# Tuning a nanobody against an ATPase

The target is an ATPase, or possibly one domain of it: MAVQLVSADSLARSNGVKIVVYGRSGLGKTMLACTMPNPIVLSAESGMLSLKRDNIERIWGPNNPSITYDIPVIQINTVEDLVAAETYLRTDPQGMQFNPILDSATEIAEQVLANAKKQVKDPRQAYGELIEQMTKTIKAFRDLPGRHVLLNFKEERSKDEGTGLTLAGPSMPGQKMGPATPYLTDEVFQLFIGQNPDGSKYRAFRTQPDFNADAKDRSGCLDEVEMPHIGHIINKIMGNGPQQQQ

The starting nanobody, numbered sequentially along its chain: QVQLVESGGGLVQTGGSLRLSCAASGRTSSIYSMGWFRQAPGKEREFVSSIILSDGSTFYANSVKGRFTISRDNAKNTVYLQMNSLKAEDTAVYYCAATGFRLITGFPPSLYQYWGQGTQVTVSS

Every structure and binding effect here is computed by a predictive model rather than measured.

## 1. Thr105Ser

Q: The binder's Thr105, in the CDR3 loop, rests against target Val73, and their backbones share a hydrogen bond. What does Thr105Ser do?

A: Predicted affinity increases, and this variant becomes the parent sequence on which the next is built. Serine keeps both contacts and adds a hydrogen bond to the backbone of target Ile71. Shedding the methyl group may let the hydroxyl turn toward it.

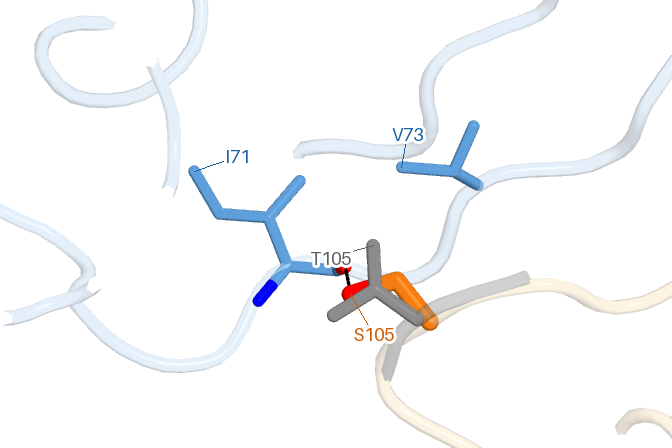
Thr105Ser beside target Ile71 and Val73, with the old side chain gray, the new one orange and target residues blue. Throughout, dashed lines are the polar contacts of just the one model drawn; the text follows the consensus of the predictions, so the two can differ.

## 2. Tyr32Lys + Pro108Arg

Q: Tyr32 in the binder's CDR1 only grazes target Asp81, while Pro108 in CDR3 lies against target Pro72. How does Tyr32Lys + Pro108Arg fare?

A: It is far superior by the score, and both replacements are kept. Lys32 forms a salt bridge with Asp81, on a target helix. Arg108 still meets Pro72 and hydrogen-bonds to the backbone of target Asp70. Positive charge plausibly suits these acidic surroundings, though neither replacement can be credited alone.

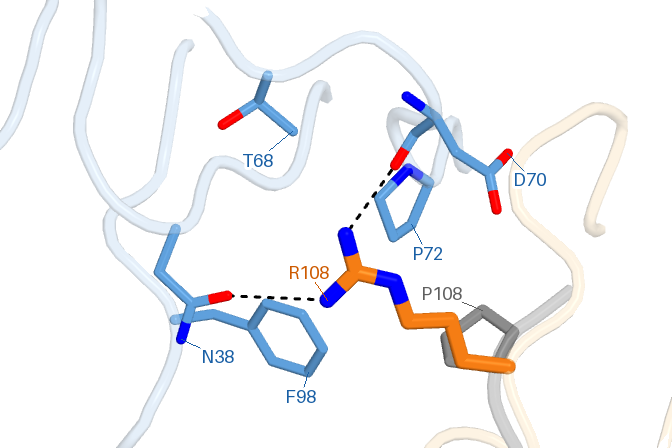
Pro108Arg with nearby target residues, including Asp70 and Pro72.

## 3. Leu111Phe

Q: Leu111 in CDR3 nestles among target Pro72, Tyr88 and Phe98. What happens with Leu111Phe?

A: Predicted affinity decreases, so leucine stays. The ring also reaches target Ile40, but binder Phe101 loses target Ala85, and binder Ser110 loses its backbone hydrogen bond to Tyr88. The extra bulk probably nudges the loop out of place.

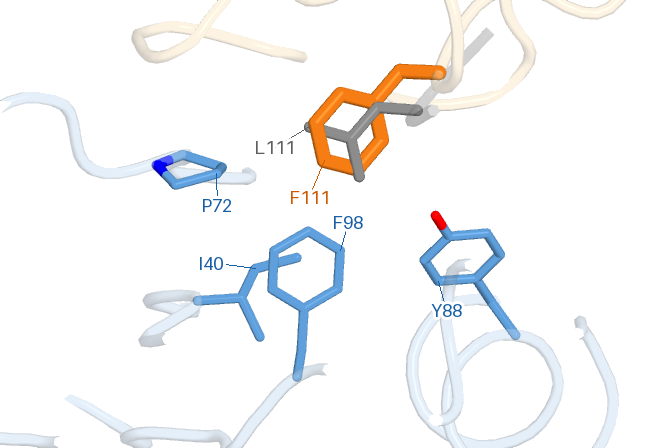
Leu111Phe among target Ile40, Pro72, Tyr88 and Phe98.

## 4. Ile104Val

Q: Ile104 in CDR3 touches target Gly47 and Val73, pairing backbones with the latter. Does Ile104Val matter?

A: Predicted affinity hardly moves, and the parent sequence stands. Valine gives up Gly47 but retains both interactions with Val73, suggesting that the hold on this target strand counts for more.

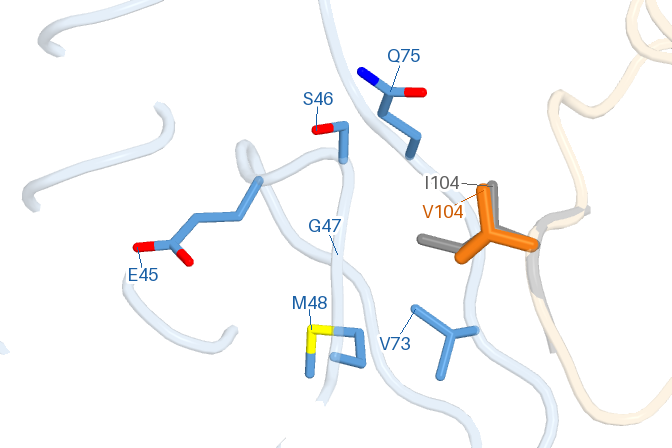
Ile104Val near target Ser46, Gly47, Val73 and Gln75.

## 5. Ser105Thr + Leu111Lys

Q: Binder Ser105 hydrogen-bonds to target Ile71 and Val73, and binder Leu111 occupies the target's Pro72, Tyr88 and Phe98 patch. What follows from Ser105Thr + Leu111Lys?

A: The variant is far inferior by the score and is dropped. It cannot be placed reliably on the target, so its contacts are unknown. Since the starting design accommodates Thr105, the likelier culprit is lysine, whose charge would be costly to bury in a hydrophobic patch.

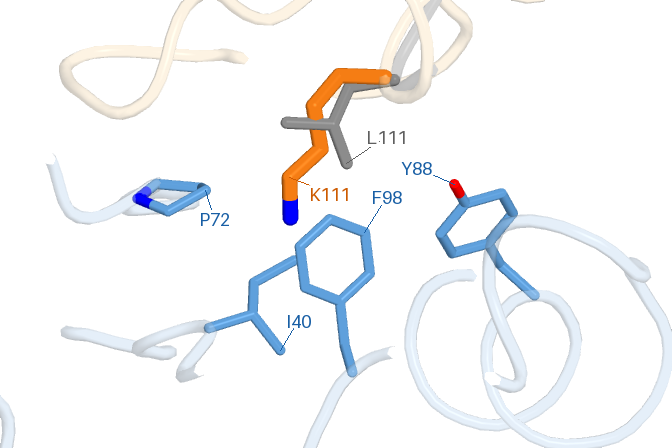
Leu111Lys laid onto the parent sequence's pose, beside target Ile40, Pro72, Tyr88 and Phe98.

## 6. Thr99Ile + Leu111Val

Q: In CDR3, Thr99 makes no consistent contact, while Leu111 meets target Pro72, Tyr88 and Phe98. Where does Thr99Ile + Leu111Val land?

A: It is about level by the score and is not adopted. Ile99 leans on Tyr88, while Val111 touches Pro72 and Phe98 and hydrogen-bonds to Tyr88 through its backbone. However, binder Phe101 loses target Ala84 and Ala85, and binder Arg102 loses its salt bridge to target Asp81. Gains and losses may cancel.

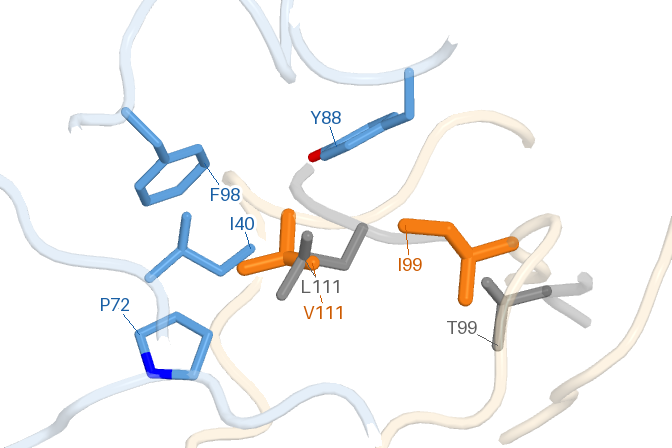
Thr99Ile + Leu111Val with target Ile40, Pro72, Tyr88 and Phe98.

## 7. Lys32Leu + Phe101Leu + Arg102Asn

Q: Binder Lys32 and Arg102 both form salt bridges with target Asp81, and Arg102 pairs backbones with target Gln75. Phe101 in CDR3 covers target Ile74, Ala84, Ala85 and Tyr88. What comes of Lys32Leu + Phe101Leu + Arg102Asn?

A: Predicted affinity decreases, and the parent sequence is retained. The backbone pairing survives, but both salt bridges vanish and Leu101 misses the two alanines. Leaving Asp81 without a charged partner is a plausible cause, although the three effects cannot be separated.

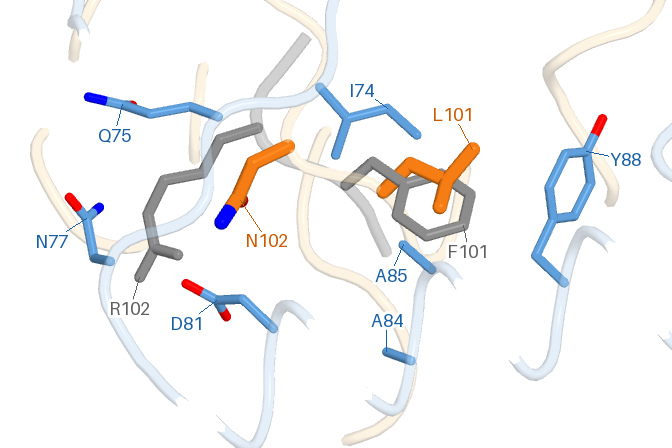
Phe101Leu + Arg102Asn near target Ile74, Gln75, Asp81 and Tyr88.

## 8. Thr99Ile + Phe101Val + Leu111Val

Q: Binder Thr99 lacks a steady partner, Phe101 spans target Ile74 and the neighboring helix, and binder Leu111 fills the patch around target Phe98. How does Thr99Ile + Phe101Val + Leu111Val compare?

A: Superior by the score, it becomes the parent sequence. Val101 touches target Ile74, Ala85 and Tyr88, while Ile99 and Val111 repeat their contacts from variant 6. Only Phe101Val separates the two variants, so it makes the difference in this background. The compact valine may let the loop settle without sacrificing binder Arg102's salt bridge.

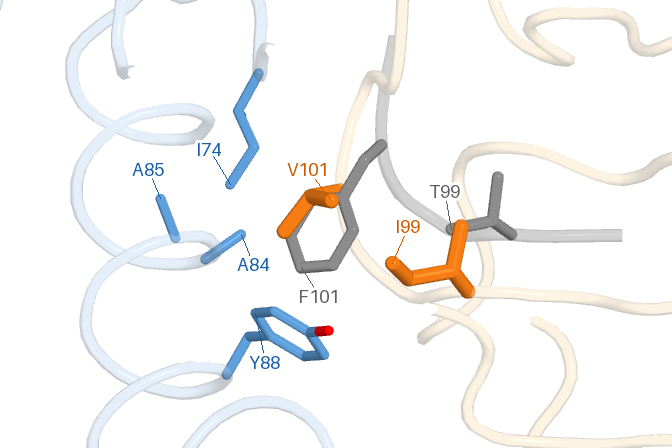
Thr99Ile + Phe101Val beside target Ile74, Ala84, Ala85 and Tyr88.

## 9. Gly106Ser

Q: Gly106 in CDR3 skims the target loop of Asp70, Ile71 and Pro72. What is the effect of Gly106Ser?

A: Predicted affinity is essentially unchanged, so glycine remains. Serine contacts all three residues and hydrogen-bonds to Asp70, but binder Ser105 loses its backbone bond with target Val73, perhaps offsetting the gain.

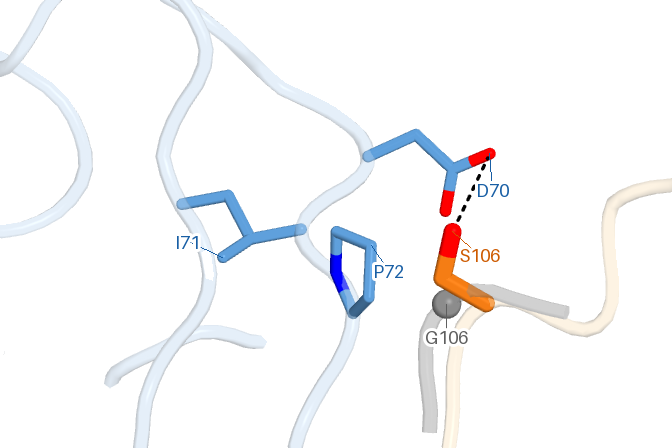
Gly106Ser next to target Asp70, Ile71 and Pro72.

## 10. Gly106Ile + Gln113Leu

Q: Binder Gly106 brushes that same loop, while Gln113 in CDR3 lies against target Tyr88 and Asp92, hydrogen-bonding to the latter. What about Gly106Ile + Gln113Leu?

A: The variant roughly ties by the score, and neither replacement is kept. Ile106 presses against the target loop, and Leu113 trades the hydrogen bond for contact with target Gln94. Extra hydrophobic surface seems to earn little beside these partly polar loops.

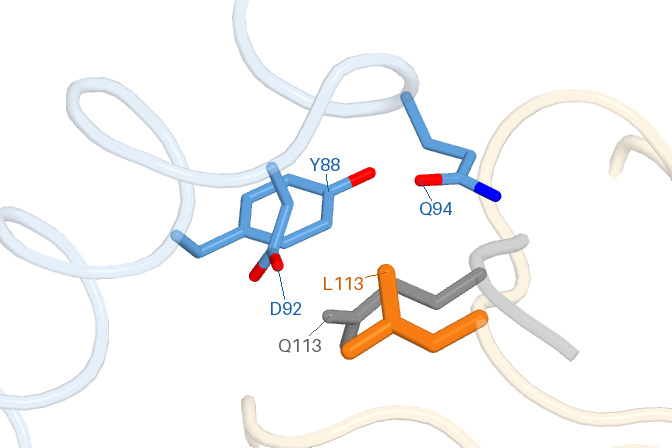
Gln113Leu with target Tyr88, Asp92 and Gln94.

## 11. Leu103Asn

Q: Leu103 in CDR3 makes only glancing contact with target Pro72 and Val73. What does Leu103Asn do?

A: Predicted affinity decreases sharply, and leucine stays. Asparagine still grazes Val73, so the contacts do not explain the drop. Leucine might support the shape of CDR3 itself.

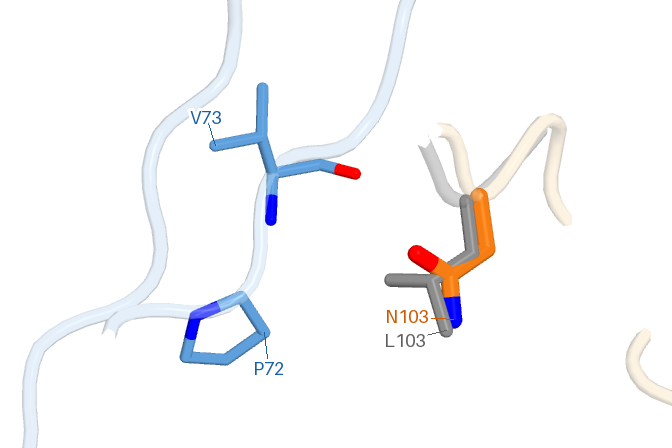
Leu103Asn near target Pro72 and Val73.

## 12. Lys32His + Arg108Lys

Q: Binder Lys32 forms a salt bridge with target Asp81 and touches Ala84, while binder Arg108 rests on target Asp70 and Pro72. How does Lys32His + Arg108Lys perform?

A: It is comparable by the score, leaving the parent sequence in place. His32 has no lasting contact, whereas Lys108 keeps Pro72 and hydrogen-bonds to the Asp70 backbone. The lost salt bridge may be tolerable because binder Arg102 still pairs with Asp81.

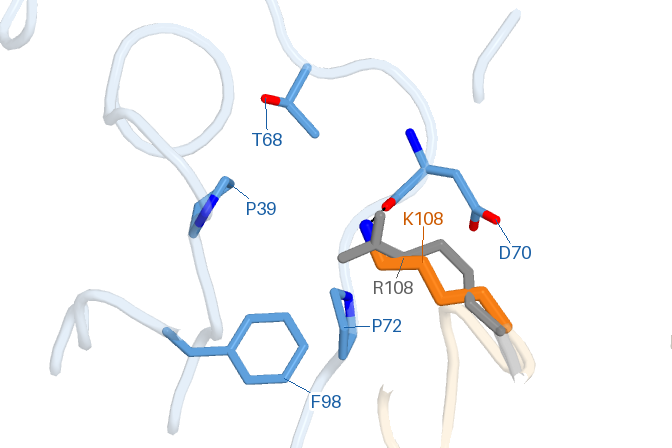
Arg108Lys with nearby target residues, including Asp70 and Pro72.

## 13. Arg102Ile

Q: Arg102 in CDR3 forms a salt bridge with target Asp81 and holds target Gln75 through packing and hydrogen bonds. What happens with Arg102Ile?

A: Predicted affinity holds about steady, and the replacement is not carried forward. Isoleucine loses the side chain's polar interactions but preserves the backbone bond and packing with Gln75. Binder Lys32 still pairs with Asp81, again suggesting that one positive partner suffices.

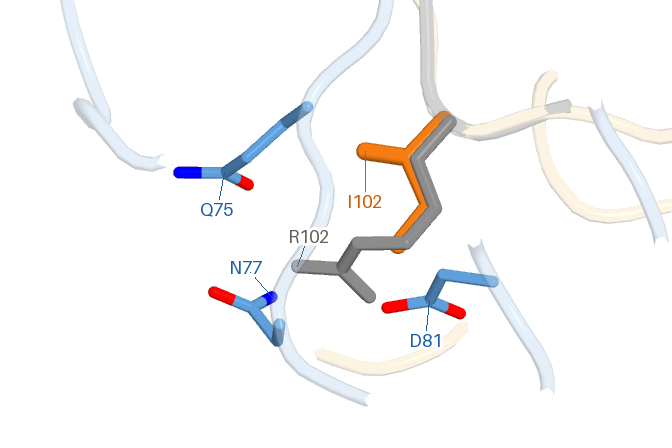
Arg102Ile beside target Gln75, Asn77 and Asp81.

## 14. Ile99Val

Q: Ile99 in CDR3 sits against target Tyr88. Does Ile99Val change anything?

A: By the score, very little, so isoleucine stays. Valine also reaches Tyr88, which suggests that the extra carbon is dispensable.

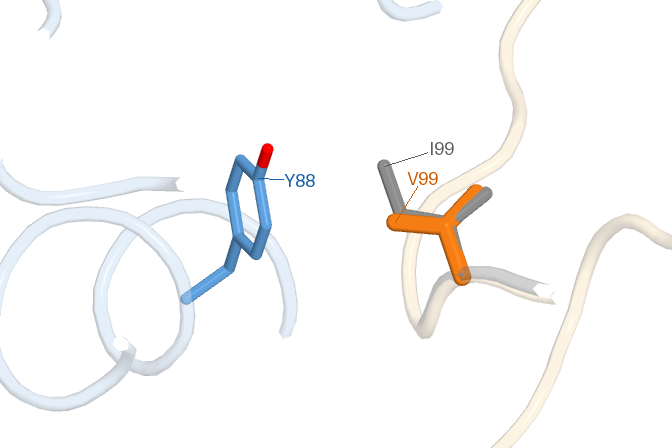
Ile99Val against target Tyr88.

## What this target wants

The best design by prediction is variant 8: QVQLVESGGGLVQTGGSLRLSCAASGRTSSIKSMGWFRQAPGKEREFVSSIILSDGSTFYANSVKGRFTISRDNAKNTVYLQMNSLKAEDTAVYYCAAIGVRLISGFRPSVYQYWGQGTQVTVSS

It carries Tyr32Lys + Thr99Ile + Phe101Val + Thr105Ser + Pro108Arg + Leu111Val, is far superior to the start by the score, and has a confidently modelled interface.

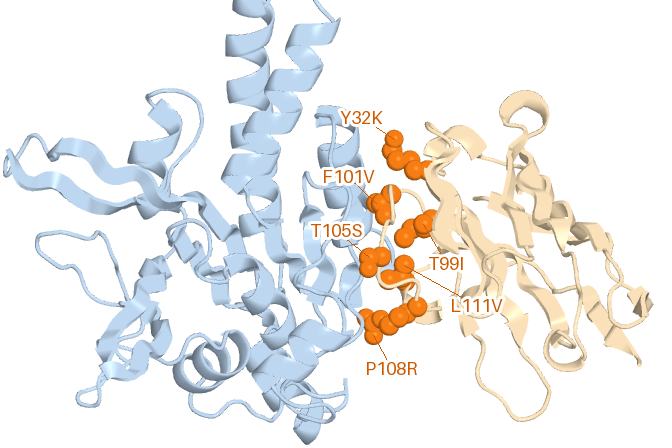
The whole final complex, with the target pale blue, the binder pale orange and side chains that differ from the start as orange spheres.

The predictions favor a CDR3 whose backbone, at positions 102, 104 and 105, pairs with the target strand at Val73 and Gln75. Side chains have some latitude at 102 and 104, while serine is preferred to threonine at 105.

Around target Tyr88, they favor compact, branched hydrophobic residues in combination: isoleucine or valine at binder position 99, and valine at 101 and 111. They also favor a positive partner for target Asp81, from binder position 32 or 102, and accept arginine or lysine at 108, near target Asp70.

The replacements to avoid, as modelled, are phenylalanine and probably lysine at binder position 111, asparagine in place of Leu103, and probably any combination that removes both partners of target Asp81. Added contacts from binder positions 106 and 113 bring no clear gain in predicted affinity.